# Side chains at the interface: a nanobody and an antitoxin domain

Our target was an antitoxin Xre/MbcA/ParS-like toxin-binding domain-containing protein from Micrococcaceae: MPTEPYRSPIPPQLWDAIRDEFGLPALGQVRDRLEAGSPYPEPVLRQLVRVFIDEGTFCPGFQFLPDMSLNPVVVDLFHRAVELKIPHNYFALWMVTPCHVLDGARPVNRCQEKHGPALLAAMESTVARAVA

Our starting binder was a nanobody of 124 residues: EVQLVESGGGLVRAGGSLRLSCAASLRNPGIVILFMGWFRQDPGKEREFVAAITSINGSTSYPDSVKGRFTISKDNARNAVYLQMNNLKPEDTAVYYCAVYVLDFARPEFYYYWGQGTQVTVSS

This is the structural model for those sequences.
Amino acid sequence: MPTEPYRSPIPPQLWDAIRDEFGLPALGQVRDRLEAGSPYPEPVLRQLVRVFIDEGTFCPGFQFLPDMSLNPVVVDLFHRAVELKIPHNYFALWMVTPCHVLDGARPVNRCQEKHGPALLAAMESTVARAVA
Amino acid sequence: EVQLVESGGGLVRAGGSLRLSCAASLRNPGIVILFMGWFRQDPGKEREFVAAITSINGSTSYPDSVKGRFTISKDNARNAVYLQMNNLKPEDTAVYYCAVYVLDFARPEFYYYWGQGTQVTVSS
């Protein structure tokens, strides 16, 4: 009987929740849409939040605005996450989980320009408390 | 670290009901609970998933073996999860474990934390 934590694969129920609320298109689908709509898709492709599920790569739908462009708040936040060495799957799951520093709000529900600095501070605070 | 305290197990006749409780206490604010749930294990068998409720949107999931009979719920204020087990059958006899699945930013890994287990025995 294990009494200590042990590493385990991410349960599919978490990805199902993201897919149901936000969509979770495969990277190939996203690439095809970007290439059809832009002569220069590579800069956008490099900014994508990606999650890795088994052998597949998927792009959480919360990063897209209604016109399918990337939400710049998410782009900036993810760029900072990469600098902090936060893995892609961790970032995506943090984005959709209630955060105490945000008064119980999920980061995904605070992705407006006016909230950008508070989101960055919340993510950095979470990492700092984990290390402390 | 996460500590889990389970209660509510016992002996019940087939067709009866039990309600399991599990309270989680977090000591490290860098730990993010992604879901809470219940697993069960018979002696000599692998641990079986029973129920989960996600932190993302509160969605629940169950295997077919318990769907319609078991209900998971949570109390966010207490960091607690409950399993209401109705119409119990002898095959539900097992040790039931509370589990939380977490993201720990200090060690960027995903972990289960487990309770000590509570025995549920369903007599015919």

The site on the target took in the N-terminal loop, helical stretches around Leu14, Trp94 and Thr126, and the loop from Thr97 to Arg106. Residues are numbered sequentially along each chain, without an antibody scheme, and CDR1, CDR2 and CDR3 are the nanobody's binding loops.

Every structure and every shift in binding you will meet was computed, and none was confirmed by measurement. Each step made changes to the template, the best design up to that point, and was compared with it. The first template, the starting nanobody, had no reliable placement on the target.

## Step 1: I56Y

The I56Y variant was predicted to bind less tightly than the template. A branched aliphatic side chain in CDR2 became a larger aromatic one, but neither design docked convincingly, so contacts could not explain the loss.

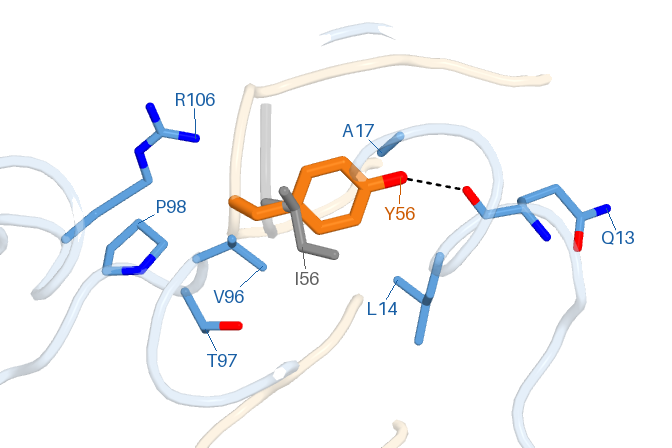
I56Y near target Leu14, Ala17 and Val96, with the old side chain gray, the new one orange and target residues blue. These views use one predicted model apiece and draw its polar contacts as dashes; the text goes by what most predictions agree on, which may be fewer bonds.

## Step 2: G30N+Y101R

As a result of G30N+Y101R, predicted affinity decreased. CDR1 gave up a flexible glycine, and CDR3 traded a ring for a positive charge. The placement stayed uncertain, and we cannot say which change was responsible.

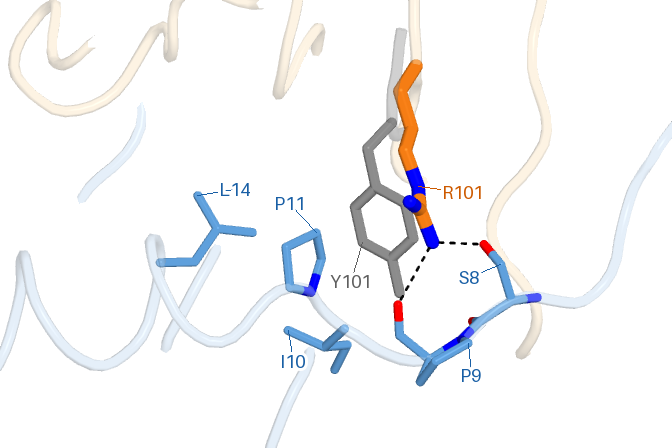
Y101R with target Ser8, Pro9, Ile10 and Pro11.

## Step 3: N57E+F110V

Judged against the template, N57E+F110V conferred diminished binding in the model. It added a negative charge to CDR2 and shrank a hydrophobic side chain in CDR3, again leaving no dependable interface to interpret.

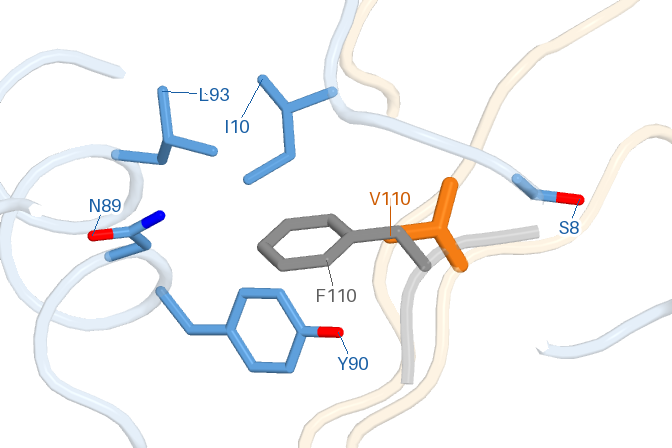
F110V with target Ile10, Tyr90 and Leu93.

## Step 4: Y111W+Y112F

With Y111W+Y112F introduced, computed affinity held roughly steady. Both CDR3 positions remained aromatic, the nanobody still found no settled position, and the template stayed as it was.

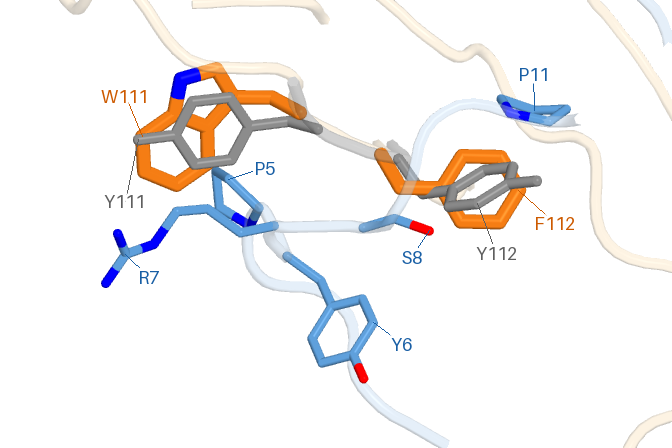
Y111W+Y112F with target Pro5, Tyr6, Arg7 and Ser8.

## Step 5: Y101W+L103F

The Y101W+L103F variant, set against the template, was a weaker predicted binder. Both changes enlarged CDR3 side chains, but the added hydrophobic surface brought no well-defined complex.

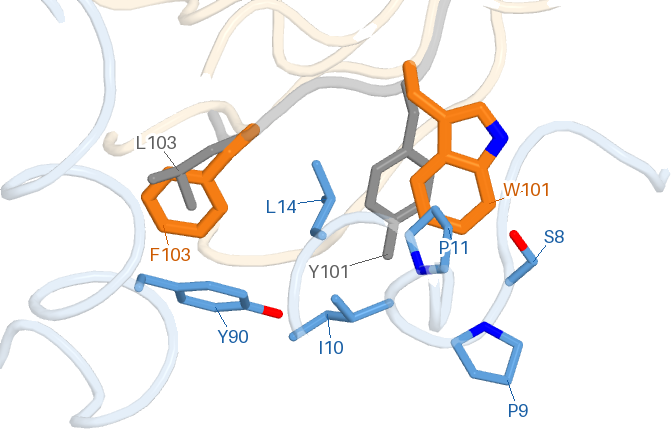
Y101W+L103F with target Pro9, Pro11 and Tyr90.

## Step 6: T54I+P108E

The T54I+P108E variant was predicted to bind far more tightly, and it became the template. Now we had an interface to look at. In CDR2, Ile54 rested against the target's Leu14, a natural partner for a side chain that had lost its hydroxyl. In CDR3, Glu108 lay against target Pro87 and Tyr90, with a backbone hydrogen bond to Tyr90.

Proline restricts the backbone and has no amide hydrogen to donate, so removing it may have helped the loop fit. Since the changes came together, neither can take the credit alone.

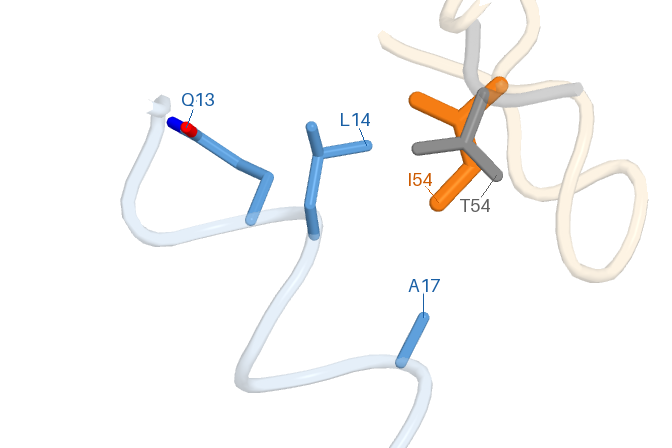
T54I with target Gln13, Leu14 and Ala17.

## Step 7: S55N+R107Y

As a result of S55N+R107Y, predicted affinity dropped sharply. Ser55 in CDR2 had only grazed the target's Thr97 and Pro98, and Arg107 in CDR3 its Pro5. The variant had no reliable placement, a loss those light contacts did little to explain.

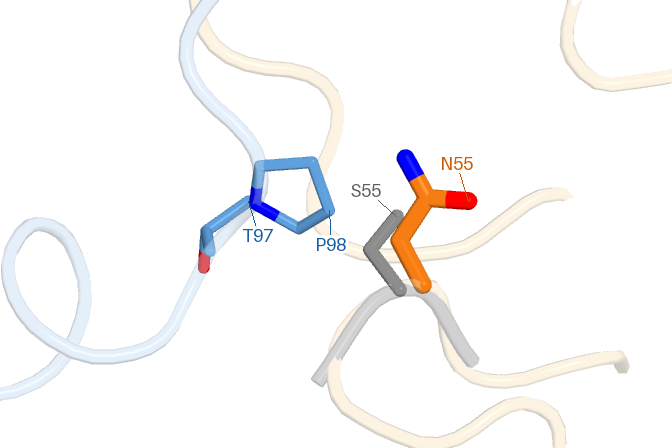
S55N with target Thr97 and Pro98.

## Step 8: Y101I

Judged against the template, Y101I greatly diminished modelled binding. Tyr101 in CDR3 had hydrogen-bonded to the target backbone at Ser8 and Pro9 while leaning on Pro11. Isoleucine offers neither a hydroxyl nor a flat ring, which probably explains why the complex lost its definition.

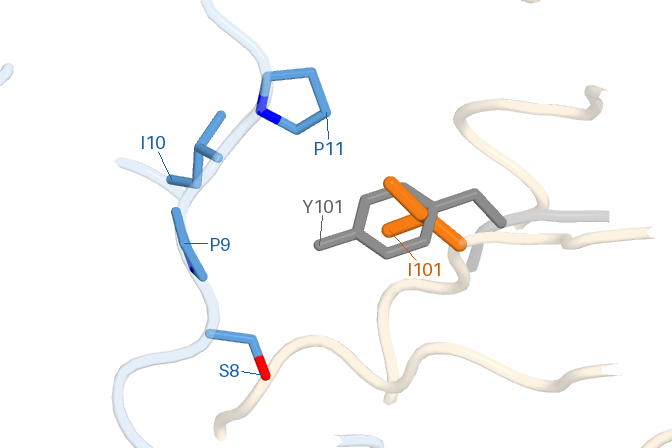
Y101I with target Ser8, Pro9, Ile10 and Pro11.

## Step 9: N57T+L103F

With N57T+L103F introduced, computed affinity fell steeply and the docking became uncertain. Asn57 in CDR2 had brushed the target's Ala17 and Glu21, while Leu103 in CDR3 had sat against its Tyr90. Phenylalanine may have been too bulky there, though the threonine could equally have been responsible.

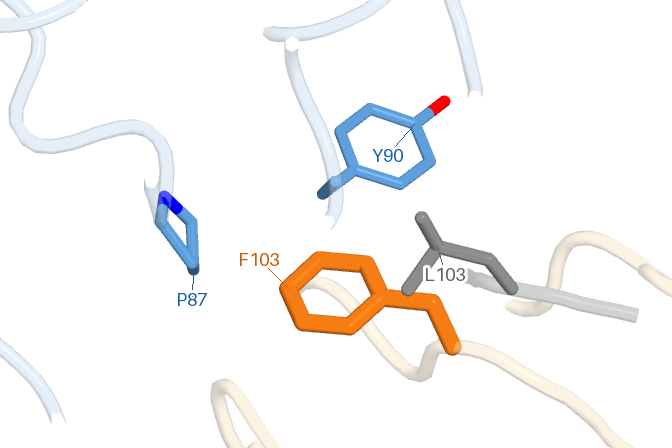
L103F with target Pro87 and Tyr90.

## Step 10: G30N+F105V

The G30N+F105V variant was a much weaker predicted binder, with no settled position. Gly30 in CDR1 had merely skimmed target Thr126, but Phe105 in CDR3 had nestled among Tyr90, Trp94, Thr126 and Val127. Valine would plausibly leave that largely hydrophobic patch underfilled, although losing the glycine may also have mattered.

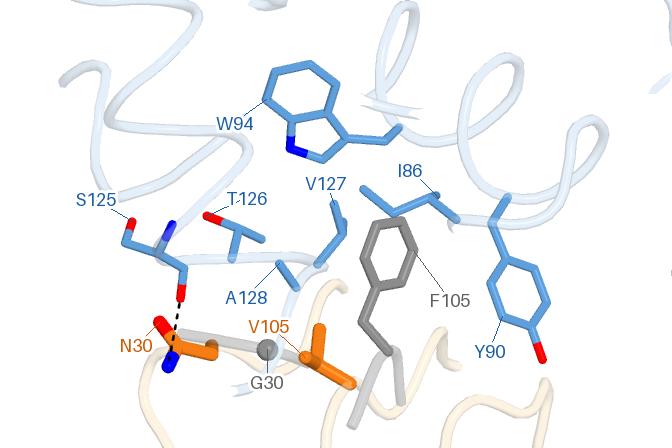
G30N+F105V with target Tyr90, Trp94, Thr126 and Val127.

## Step 11: I33T+I56F

The I33T+I56F variant was expected to bind far less tightly, and could not be placed reliably. Ile33 in CDR1 had lightly touched target Thr97. Ile56 in CDR2 had fitted against Leu14, Ala17 and Val96, with a backbone hydrogen bond to Arg106. Recall that tyrosine at 56 also fared badly: this spot may be too small for a ring, though here I33T clouded the reading.

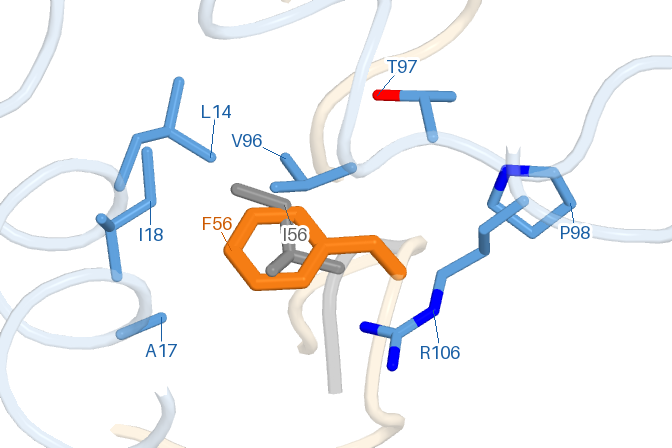
I56F with target Leu14, Ala17, Val96 and Arg106.

## Step 12: N57Q

As a result of N57Q, predicted affinity decreased greatly. The CDR2 side chain kept its amide and grew by just one methylene, yet the defined interface disappeared. Asn57's faint contact with target Ala17 and Glu21 did not account for that. Glutamate and threonine had also appeared here in losing variants, so perhaps asparagine supported the loop's shape.

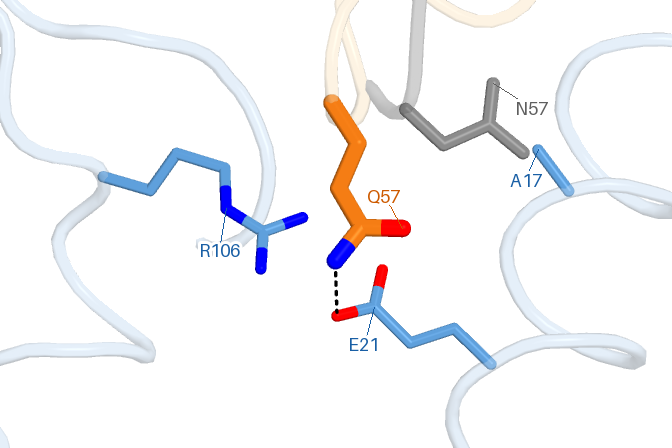
N57Q with target Ala17, Glu21 and Arg106.

## Step 13: F35Y+L103K

Judged against the template, F35Y+L103K conferred much poorer modelled binding and no dependable placement. Phe35 in CDR1 had just reached target Pro11, and Leu103 had rested on target Tyr90. Both changes brought polar groups toward hydrophobic surface, a plausible cost that we cannot divide between them.

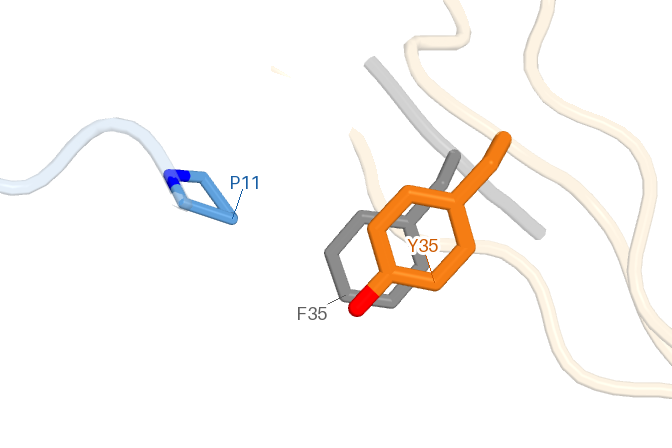
F35Y with target Pro11.

## Step 14: Y101V

With Y101V introduced, computed affinity fell a long way, and the placement was again uncertain. Like isoleucine, valine could not reproduce the tyrosine's hydrogen bonds to the target's Ser8 and Pro9 or its ring contact with Pro11. Hydrophobicity alone seemed insufficient here.

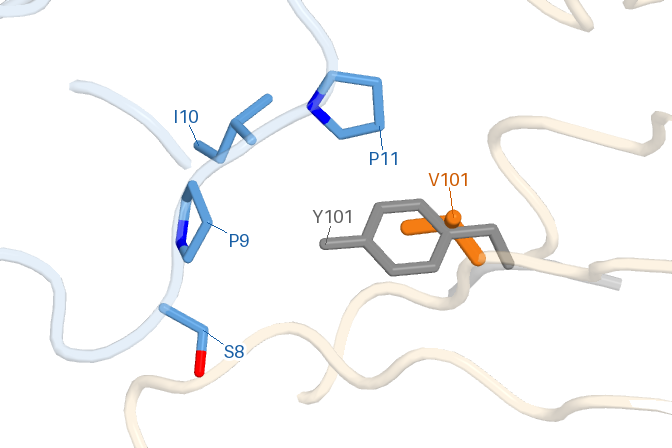
Y101V with target Ser8, Pro9, Ile10 and Pro11.

## Step 15: L103P+R107I

The L103P+R107I variant was a weaker predicted binder than the template, though it stayed docked. In CDR3, Pro103 kept the contact with target Tyr90, while Ile107 lost arginine's slight touch on Pro5. Elsewhere, the binder's Val32 met Trp94, its Tyr112 met Tyr6, and its Tyr101 hydrogen-bonded to the backbone of Ile10. Notice that contacts were gained even as the design slipped, so they did not explain the result.

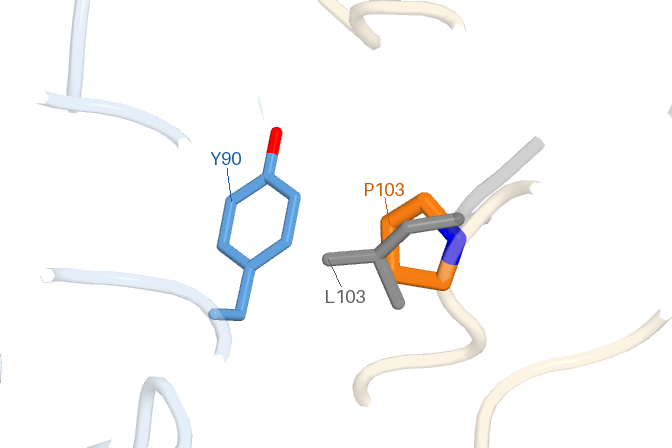
L103P with target Tyr90.

## Step 16: I33V+Y112D

The I33V+Y112D variant was predicted to bind far less tightly and had no clear placement. Ile33 in CDR1 had only skirted target Thr97, and Tyr112 in CDR3 target Tyr6 and Ser8. Exchanging a ring for a charge was the more drastic change, but such marginal contacts left the cause open.

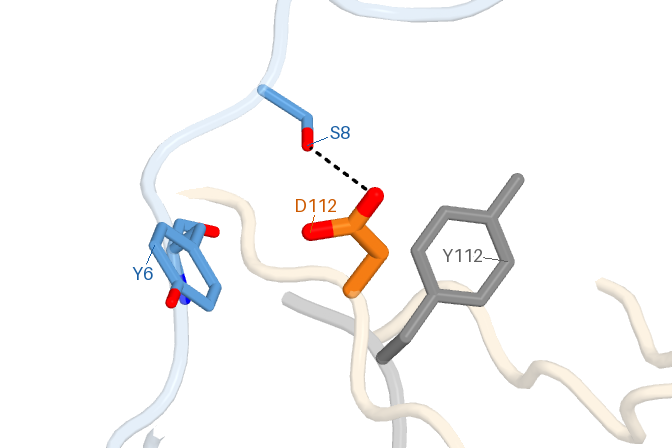
Y112D with target Tyr6 and Ser8.

## Step 17: F35I

As a result of F35I, predicted affinity increased greatly, and this variant became the template. Where Phe35 in CDR1 had hardly reached target Pro11, Ile35 sat against both Pro11 and Leu14. The binder's framework residue Asn76 also gained contact with target Pro98. A compact, branched side chain probably let the surfaces settle together better than a ring did, which would fit the earlier loss involving tyrosine.

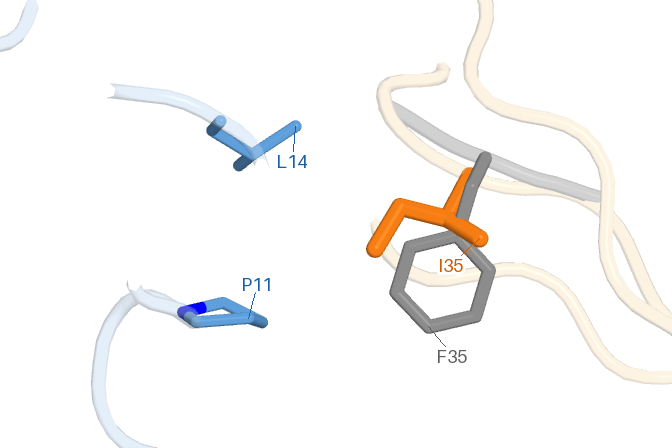
F35I with target Pro11 and Leu14.

## Step 18: V32I+Y111R

Judged against the template, V32I+Y111R conferred improved binding in the model, and both changes were kept. In CDR1, Val32 had contacted target Thr97, and the larger Ile32 reached Leu93 and Trp94 as well. In CDR3, Tyr111 had lain along target Pro5, Tyr6 and Arg7, whereas Arg111 found no steady partner.

The nanobody also shifted, so that its Phe110 gained target Pro9 and its Ile35 left Leu14. Fuller hydrophobic packing at 32 is a tempting explanation, but neither change was tried alone.

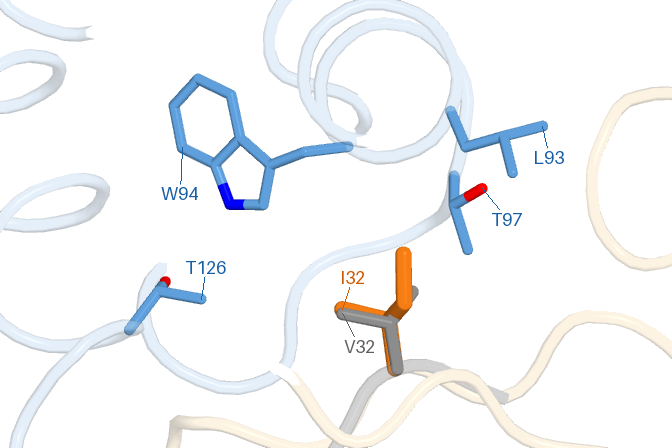
V32I with target Leu93, Trp94, Thr97 and Thr126.

## What this target wants

The best design overall carried V32I+F35I+T54I+P108E+Y111R, with a confidently modelled interface and far better predicted binding than the start: EVQLVESGGGLVRAGGSLRLSCAASLRNPGIIILIMGWFRQDPGKEREFVAAIISINGSTSYPDSVKGRFTISKDNARNAVYLQMNNLKPEDTAVYYCAVYVLDFAREEFRYYWGQGTQVTVSS

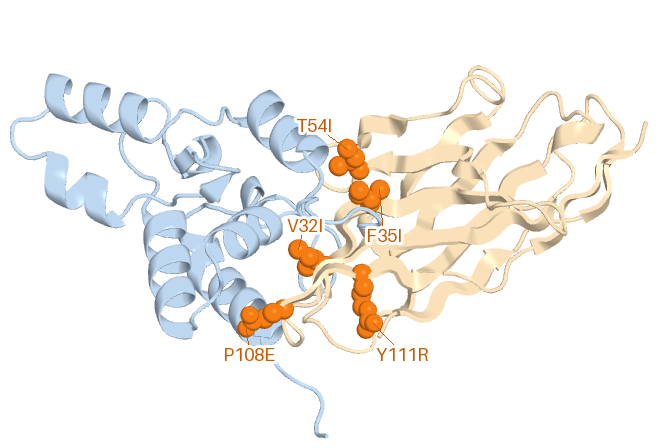
The whole final complex, with the target pale blue, the binder pale orange and side chains that differ from the start as orange spheres.

The predictions favored a largely hydrophobic interface, with aliphatic side chains in CDR1 and CDR2. The binder's Ile32 covered target Leu93, Trp94 and Thr97, and its Leu34 met Leu14. Ile56 sat against Leu14, Ala17 and Val96, with its backbone bonded to Arg106, and Ile54 ended up beside Gln13. Isoleucine was clearly preferred to phenylalanine at 35, although neither Ile35 nor Glu108 was among the main contacts after the shift.

In CDR3, the models favored keeping aromatic rings at 101, 105 and 110. Tyr101 lay against target Pro2 and Pro11 and hydrogen-bonded to the backbone of Pro9. Phe105 met Tyr90, Trp94 and Thr126, while Phe110 spanned Pro9, Ile10, Tyr90 and Leu93. The binder's Leu103 added a nonpolar contact with Tyr90.

As for what to avoid, single changes in the predictions argued against aliphatic replacements for Tyr101, tyrosine at 56 and lengthening Asn57 to glutamine. Paired changes suggested, less firmly, avoiding smaller side chains at 105 and 110, bulk or charge at 103, and the loss of Gly30. Even residues that hardly touched the target could not be assumed free to change.